Researcher: A phenylalanine, flanked by isoleucines, stands out on the strands of this target, a DUF3168 domain-containing protein from Burkholderiales.

The target sequence is MSVKVIRALLVANRAATDVVPADRIVAGVVPAESALPALSITHISTVPVGALDAAAEFSLVRSRVQVTIIAKDYPGVKSLADIVRRACNFERGLIAGVDVASVMRDTVGPDYQDQAGIHFGSVDFMVTYHEQN

The starting nanobody, numbered sequentially, is QVQLQESGGGLVQPGGSLRLSCAASGSVSSIFARGWYRQAPGKQREQVATIRGDGTTNYADSVKGRFTISRDNAKNTVYLQMNSLKPEDTAVYYCNALYWYGGLRLDFSWGQGTQVTVSS

Here is the predicted structure of the unmutated complex.
């Protein structure tokens, strides 16, 4: 549910797809043979928001979703982190068939890590949405 | 998740050669990249060479032209061929793997290290 929301937002964003083609914006892990840059979108956790309405056909839930950025250099990681944030942050509405109440970047993700030949970091989002009971 | 074991270190004269091996076990299909690092006494650990799943390699300037990283995917092993060795190459050599921990995040695994000593 939440992973396809984030992927849809990234794939729909021209600034993102100009840098990372849609086939390298992946739900799940990026293959070891993938060209770079690439984006990995993974579900971390889902919690109910407050008390559930047992009489309703839908529940409000909040998922943590992580976008991992893998790039050839530090400026590439940093630039993509900003693009990813701008593509997803403050989004709401019907996205990928999901009724999304909000998408909010979580405070201070990791998380640039400089390794010779491979650079990666991440941006986390809290996706609040309605799921059918 | 991923365990690494280095071998092939030893004592060699200047100008000599050694080949280091790093065998991986455990969740080897989760490996994204492999690398060799070294740490000389009193110095920080430094990158020597890396190899990605697509075969792309990267080398520190101090070893370019003398060292070659390669792999044997059937044995889940990477190698560091070290030629024209110098006393400055004396260090403990570590291999690492960058891998997908739990299918969620990239993380590193490190070997225990193998000593390389270059002296006359």
């Amino acid at each position: 549910m939440s992973v396809k929301v984030i992927r849809a937002l990234l794939v729909a964003n021209r600034a993102a797809t100009d840098v990372v083609p849609a086939d390298r914006i992946v739900a799940g892990v990026v293959p070891a043979e993938s060209a770079l840059p690439a984006l990995s979108i993974t579900h971390i956790s889902t919690v109910p928001v407050g008390a559930l309405d047992a009489a309703a056909e839908f529940s409000l839930v909040r998922s943590r979703v992580q976008v991992t950025i893998i790039a050839k250099d530090y400026p590439g990681v940093k630039s993509l982190a900003d693009i990813v944030r701008r593509a997803c942050n403050f989004e709401r509405g019907l996205i990928a068939g999901v009724d999304v109440a909000s998408v909010m970047r979580d405070t201070v993700g990791p998380d640039y890590q400089d390794q010779a030949g491979i650079h990666f970091g991440s941006v986390d989002f809290m996706v609040t949405y309605h799921e059918q009971n | 998740q991923v365990q690494l074991q280095e071998s092939g270190g030893g004592l060699v004269q200047p100008g000599g050669s050694l080949r280091l091996s790093c065998a991986a076990s455990g969740s080897v299909s989760s490996i994204f990249a492999r690398g060799w690092y070294r740490q000389a006494p009193g110095k920080q650990r430094e990158q020597v060479a890396t190899i990605r799943g697509d075969g792309t390699t990267n080398y520190a300037d101090s070893v370019k032209g003398r060292f070659t990283i390669s792999r044997d995917n059937a044995k889940n092993t990477v190698y560091l061929q070290m030629n024209s060795l110098k006393p400055e190459d004396t260090a403990v050599y570590y291999c690492n793997a960058l891998y997908w921990y739990g299918g969620l995040r990239l993380d590193f695994s490190w070997g225990q290290g193998t000593q390389v000593t270059v002296s006359s």

Modeller: That residue is target F120. All structures and outcomes here are computed predictions, with no laboratory measurement behind them.

Researcher: What about T50S+L106I? Binder T50 grazes target A116, while L106 rests against target I70 and F120.

Modeller: The pair is predicted to be severely damaging, leaving no reliable binding pose. Isoleucine branches nearer the backbone and may fit that hydrophobic surface poorly, but either swap could be responsible.

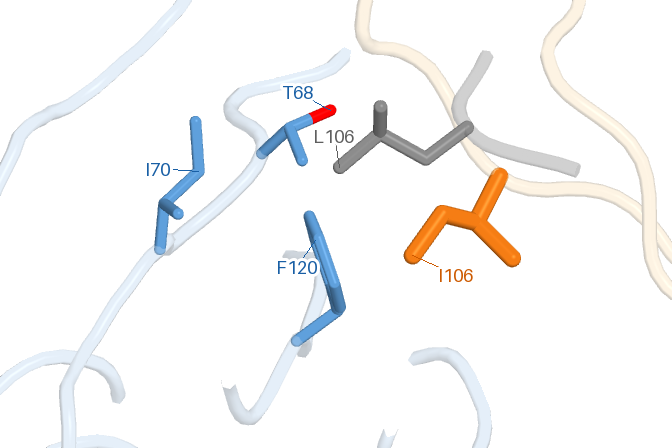
L106I near target T68, I70 and F120, with the old side chain gray, the new one orange and target residues blue. These views use one predicted model apiece and draw its polar contacts as dashes; some don't hold up in repeat predictions, and the text doesn't count them.

Researcher: And F108R? This CDR3 ring lies against target Q115 and F120.

Modeller: Heavy damage is predicted, and the placement becomes uncertain. A flexible, charged side chain probably substitutes poorly for ring-against-ring packing.

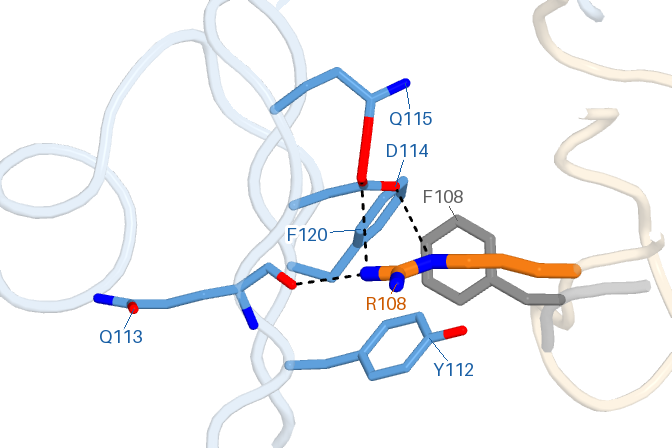
F108R near target Q113, Q115 and F120.

Researcher: G103A+F108D changes that same ring, plus a glycine brushing target V29 and T42.

Modeller: This design is predicted to be very damaging, with no dependable pose. Aspartate would put charge beside target F120, although losing the glycine could matter too.

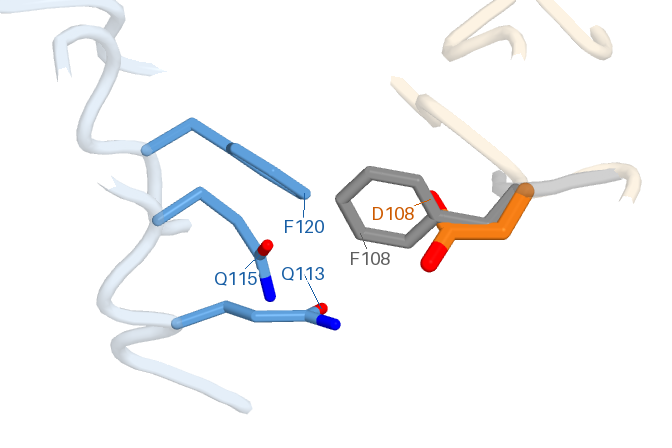
F108D overlaid on the earlier pose, near target Q113, Q115 and F120.

Researcher: How does L98I fare? The CDR3 leucine contacts target I118 and F120.

Modeller: It is predicted to be highly damaging, and no clear docking emerges. Both residues are equally large and hydrophobic, so shape may be the issue.

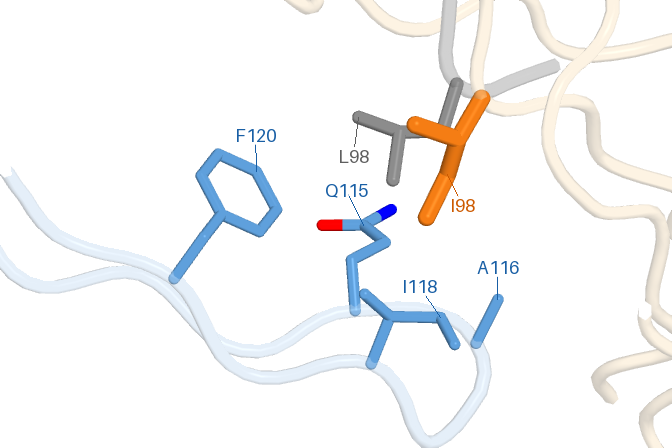
L98I near target Q115, I118 and F120.

Researcher: What of G53Y, in CDR2? The glycine only skims target A32 and E33.

Modeller: The prediction is severe damage, without a settled pose. Tyrosine may crowd the target loop, or CDR2 may need glycine's backbone freedom.

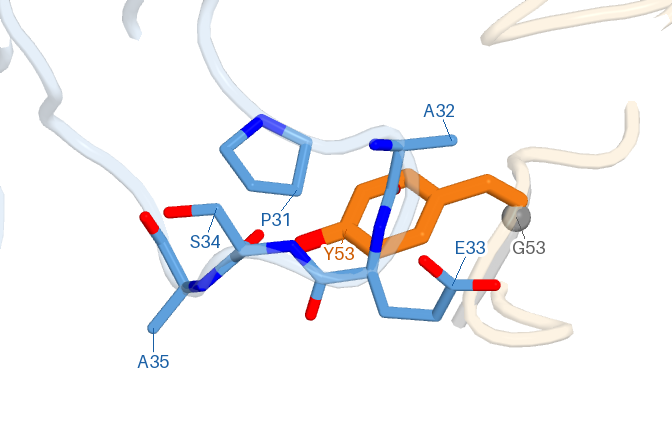
G53Y overlaid on the earlier pose, near target A32, E33 and S34.

Researcher: G53F+N58V alters that glycine and an asparagine with no lasting target contact.

Modeller: Together they are predicted to be very damaging, and the pose is again unreliable. That resembles the tyrosine result, though N58V's share is unknown.

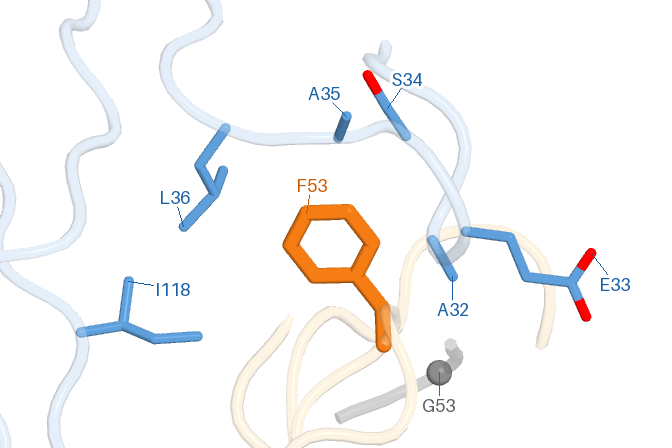
G53F near target A32, E33, S34 and L36.

Researcher: Consider F32M+L98Y. In CDR1, F32 nestles against target V30, P31, A32, I70 and I118, while L98 meets target I118 and F120.

Modeller: Major damage is predicted, with no trustworthy complex. Methionine gives up a broad ring and tyrosine adds bulk, so either might upset the hydrophobic center.

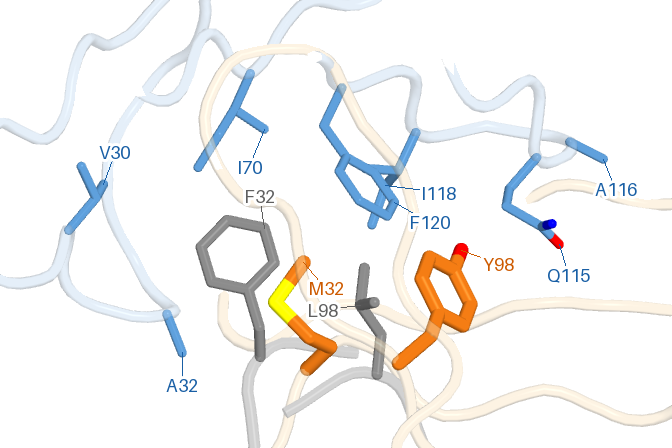
F32M+L98Y overlaid on the earlier pose, near target V30, I70, I118 and F120.

Researcher: Does G53E differ, at the glycine beside target A32 and E33?

Modeller: It too is predicted to be severely damaging, with uncertain docking. Target E33 could repel glutamate, but the uncharged tyrosine result suggests a broader need for glycine.

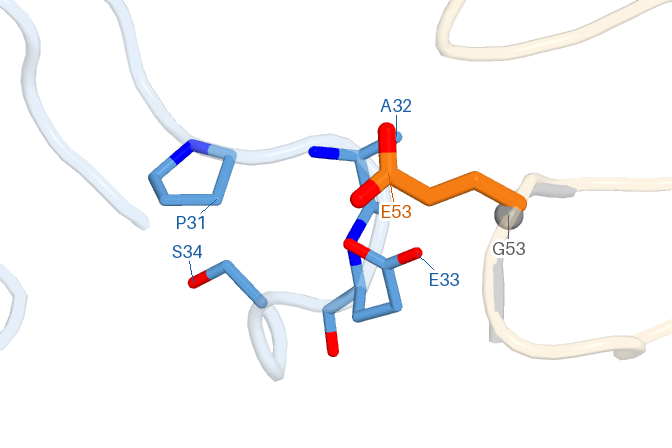
G53E overlaid on the earlier pose, near target A32, E33 and S34.

Researcher: What about G103S+L106P? G103 brushes target V29 and T42, and L106 covers target I70 and F120.

Modeller: The combination is predicted to be highly damaging and yields no convincing pose. Proline shortens the hydrophobic reach and both swaps restrict the backbone, perhaps distorting CDR3.

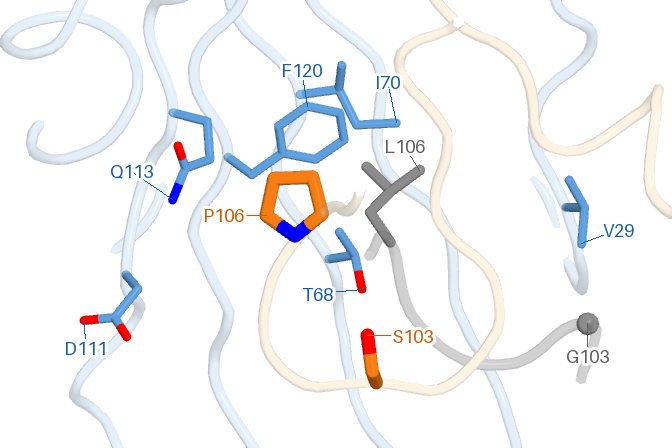
G103S+L106P near target V29, I70 and F120.

Researcher: And R52F? This CDR2 arginine hydrogen-bonds to the backbone of target S34 and leans on target L36 and I118.

Modeller: Severe damage is predicted, leaving the placement unresolved. Phenylalanine's side chain cannot donate that hydrogen bond, which may anchor the loop.

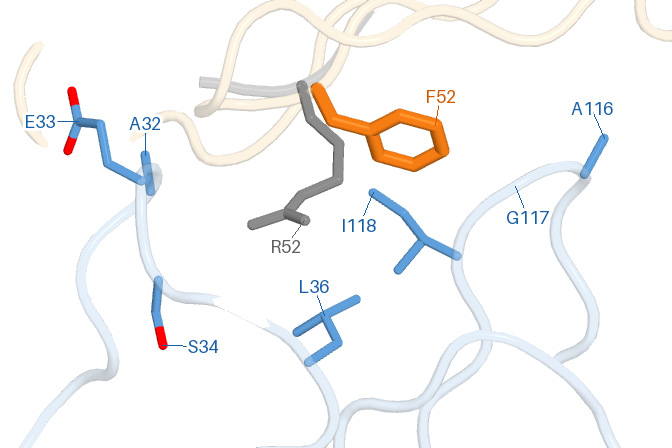
R52F overlaid on the earlier pose, near target S34, L36 and I118.

Researcher: How about L104F? The CDR3 leucine lightly touches target T42, H43, Q66 and T68.

Modeller: It is predicted to be advantageous, so this design replaces the starting nanobody as the current lead. F104 packs against target T42 and I44. The broader ring probably covers strand surface that leucine hardly reaches.

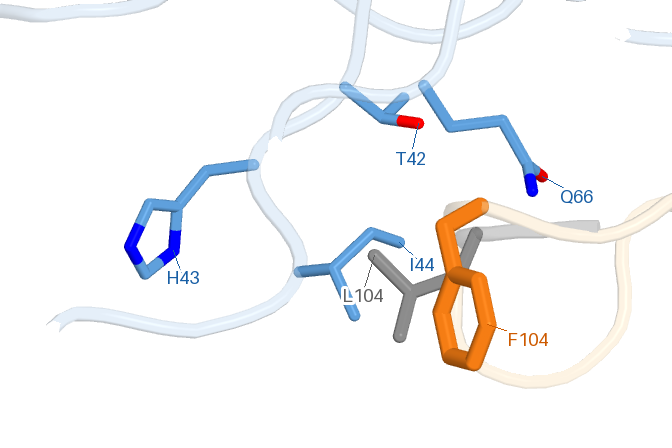
L104F near target T42, H43, I44 and Q66.

Researcher: What does I31M do? This CDR1 isoleucine just grazes target A32.

Modeller: Against the current lead, it is predicted to be very damaging, with no firm pose. So faint a contact does not explain the loss.

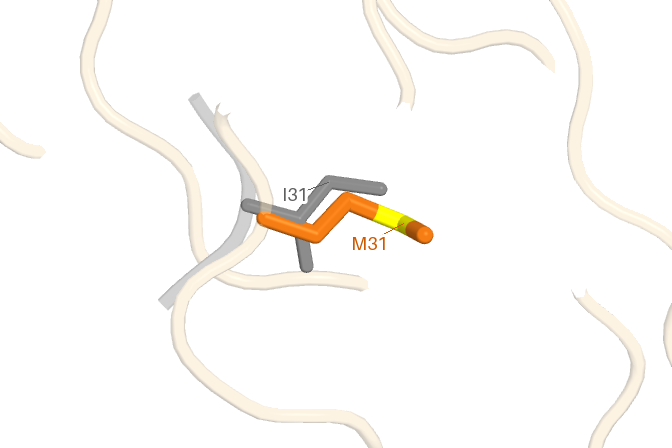
I31M, with no target residue close enough to be drawn.

Researcher: Take F32A+G103E. F32 sits against target V30, P31, A32 and I70, and G103 skims target V29 and T42.

Modeller: Heavy damage is predicted, and no reliable complex forms. Removing the ring likely leaves a hollow, though glutamate's contribution cannot be separated.

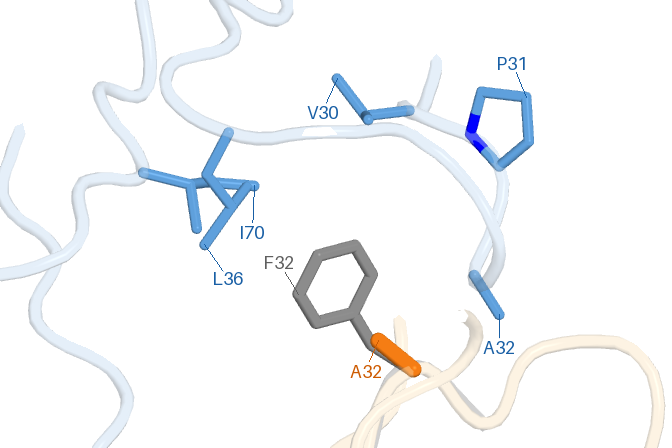
F32A overlaid on the earlier pose, near target V30, P31, A32 and I70.

Researcher: What about F108R in the current lead, where the ring still meets target Q115 and F120?

Modeller: Here too it is predicted to be severely damaging. R108 merely brushes target Q113, D114 and Q115, apparently doing little to replace the ring's packing.

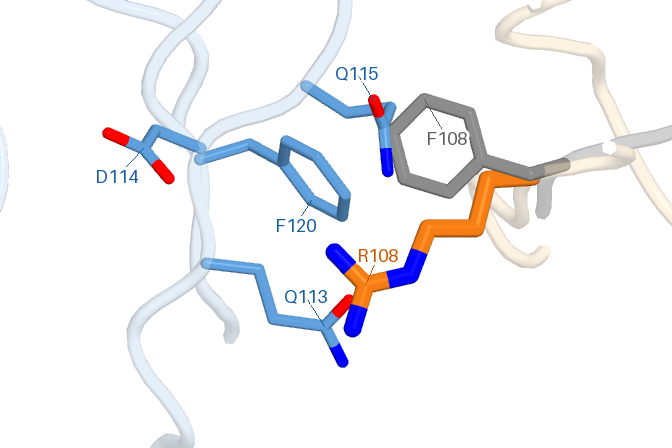
F108R near target Q113, D114, Q115 and F120.

Researcher: And R34M+D107T? Neither binder R34, in CDR1, nor D107, in CDR3, contacts the target consistently.

Modeller: The pair is predicted to be strongly advantageous and becomes the current lead. M34 grazes target A116, and T107 makes no stable contact. Elsewhere, binder A33 gains packing with target I118, T50 with target G117, and N96 a hydrogen bond to target Q115, while F108 loses target F120. Removing the charges may let the binder settle differently, but neither swap can be credited alone.

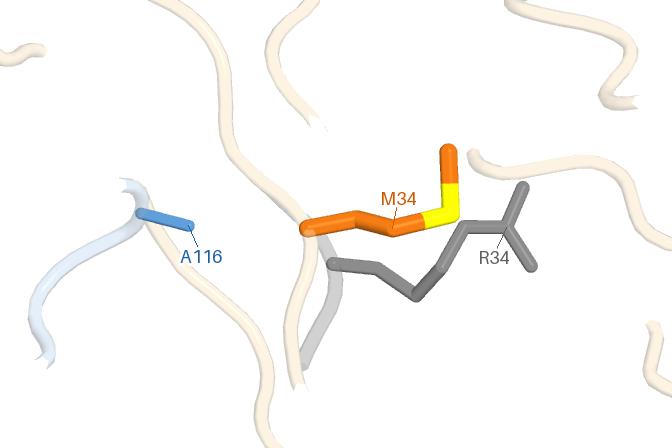
R34M near target A116.

Researcher: What about L98V, where the leucine contacts target I118 and F120?

Modeller: This swap is predicted to be advantageous and joins the current lead. V98 keeps both contacts and adds target Q115. Binder N96 now packs against target A116, F108 against target Q113, and W110 hydrogen-bonds to target Q115, although R52 loses target I118. Valine is smaller than leucine or isoleucine and may allow closer seating, but L98I belongs to a different background.

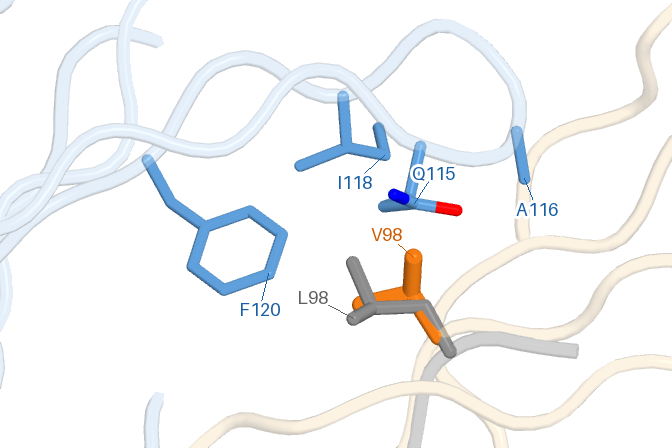
L98V near target Q115, A116, I118 and F120.

Researcher: And G53L? The glycine still skims target A32 and E33.

Modeller: It is predicted to be very damaging, with no secure pose. Aromatic, acidic and aliphatic replacements all fare badly, suggesting tight space or a backbone shape that needs glycine.

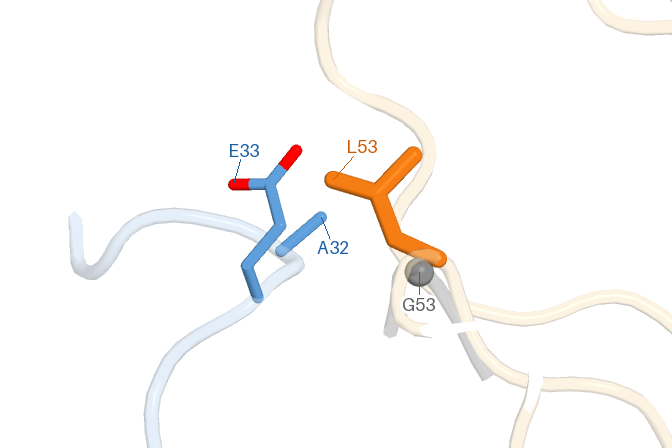
G53L overlaid on the earlier pose, near target A32 and E33.

Researcher: Which design is best overall?

Modeller: The one carrying R34M+L98V+L104F+D107T is predicted to be far better than the start, with a confidently modelled interface.

Its sequence is QVQLQESGGGLVQPGGSLRLSCAASGSVSSIFAMGWYRQAPGKQREQVATIRGDGTTNYADSVKGRFTISRDNAKNTVYLQMNSLKPEDTAVYYCNAVYWYGGFRLTFSWGQGTQVTVSS

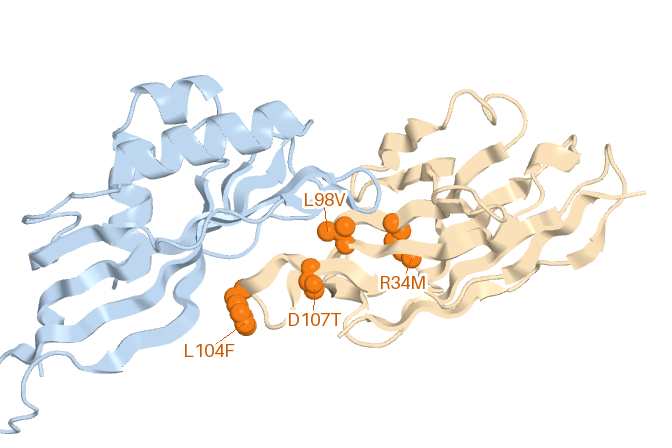
The final complex, with the target pale blue, the binder pale orange and the changed side chains as orange spheres.

Researcher: What does this target want from a binder?

Modeller: The predictions favor hydrophobic cover over its strands: binder F32 on target I70 and I118, a compact V98 on target I118 and F120, L106 on target I70 and F120, and an aromatic F104 on target T42 and I44. Binder W100, never swapped, packs on target V29, V30, S40 and T68, and F108 on target Q113 and Q115.

Hydrogen bonds surround this patch. Binder R52 holds the backbone of target A32 and S34, N96 and W110 engage target Q115, and framework Y37 and Q47 reach the backbone of target A116 and G117.

The predictions also favor keeping binder I31 and G53, and pairing uncharged M34 with T107. They argue against charge at binder position 108, bulk at 53, losing the arginine at 52, and assuming that a similar-looking side chain will fit.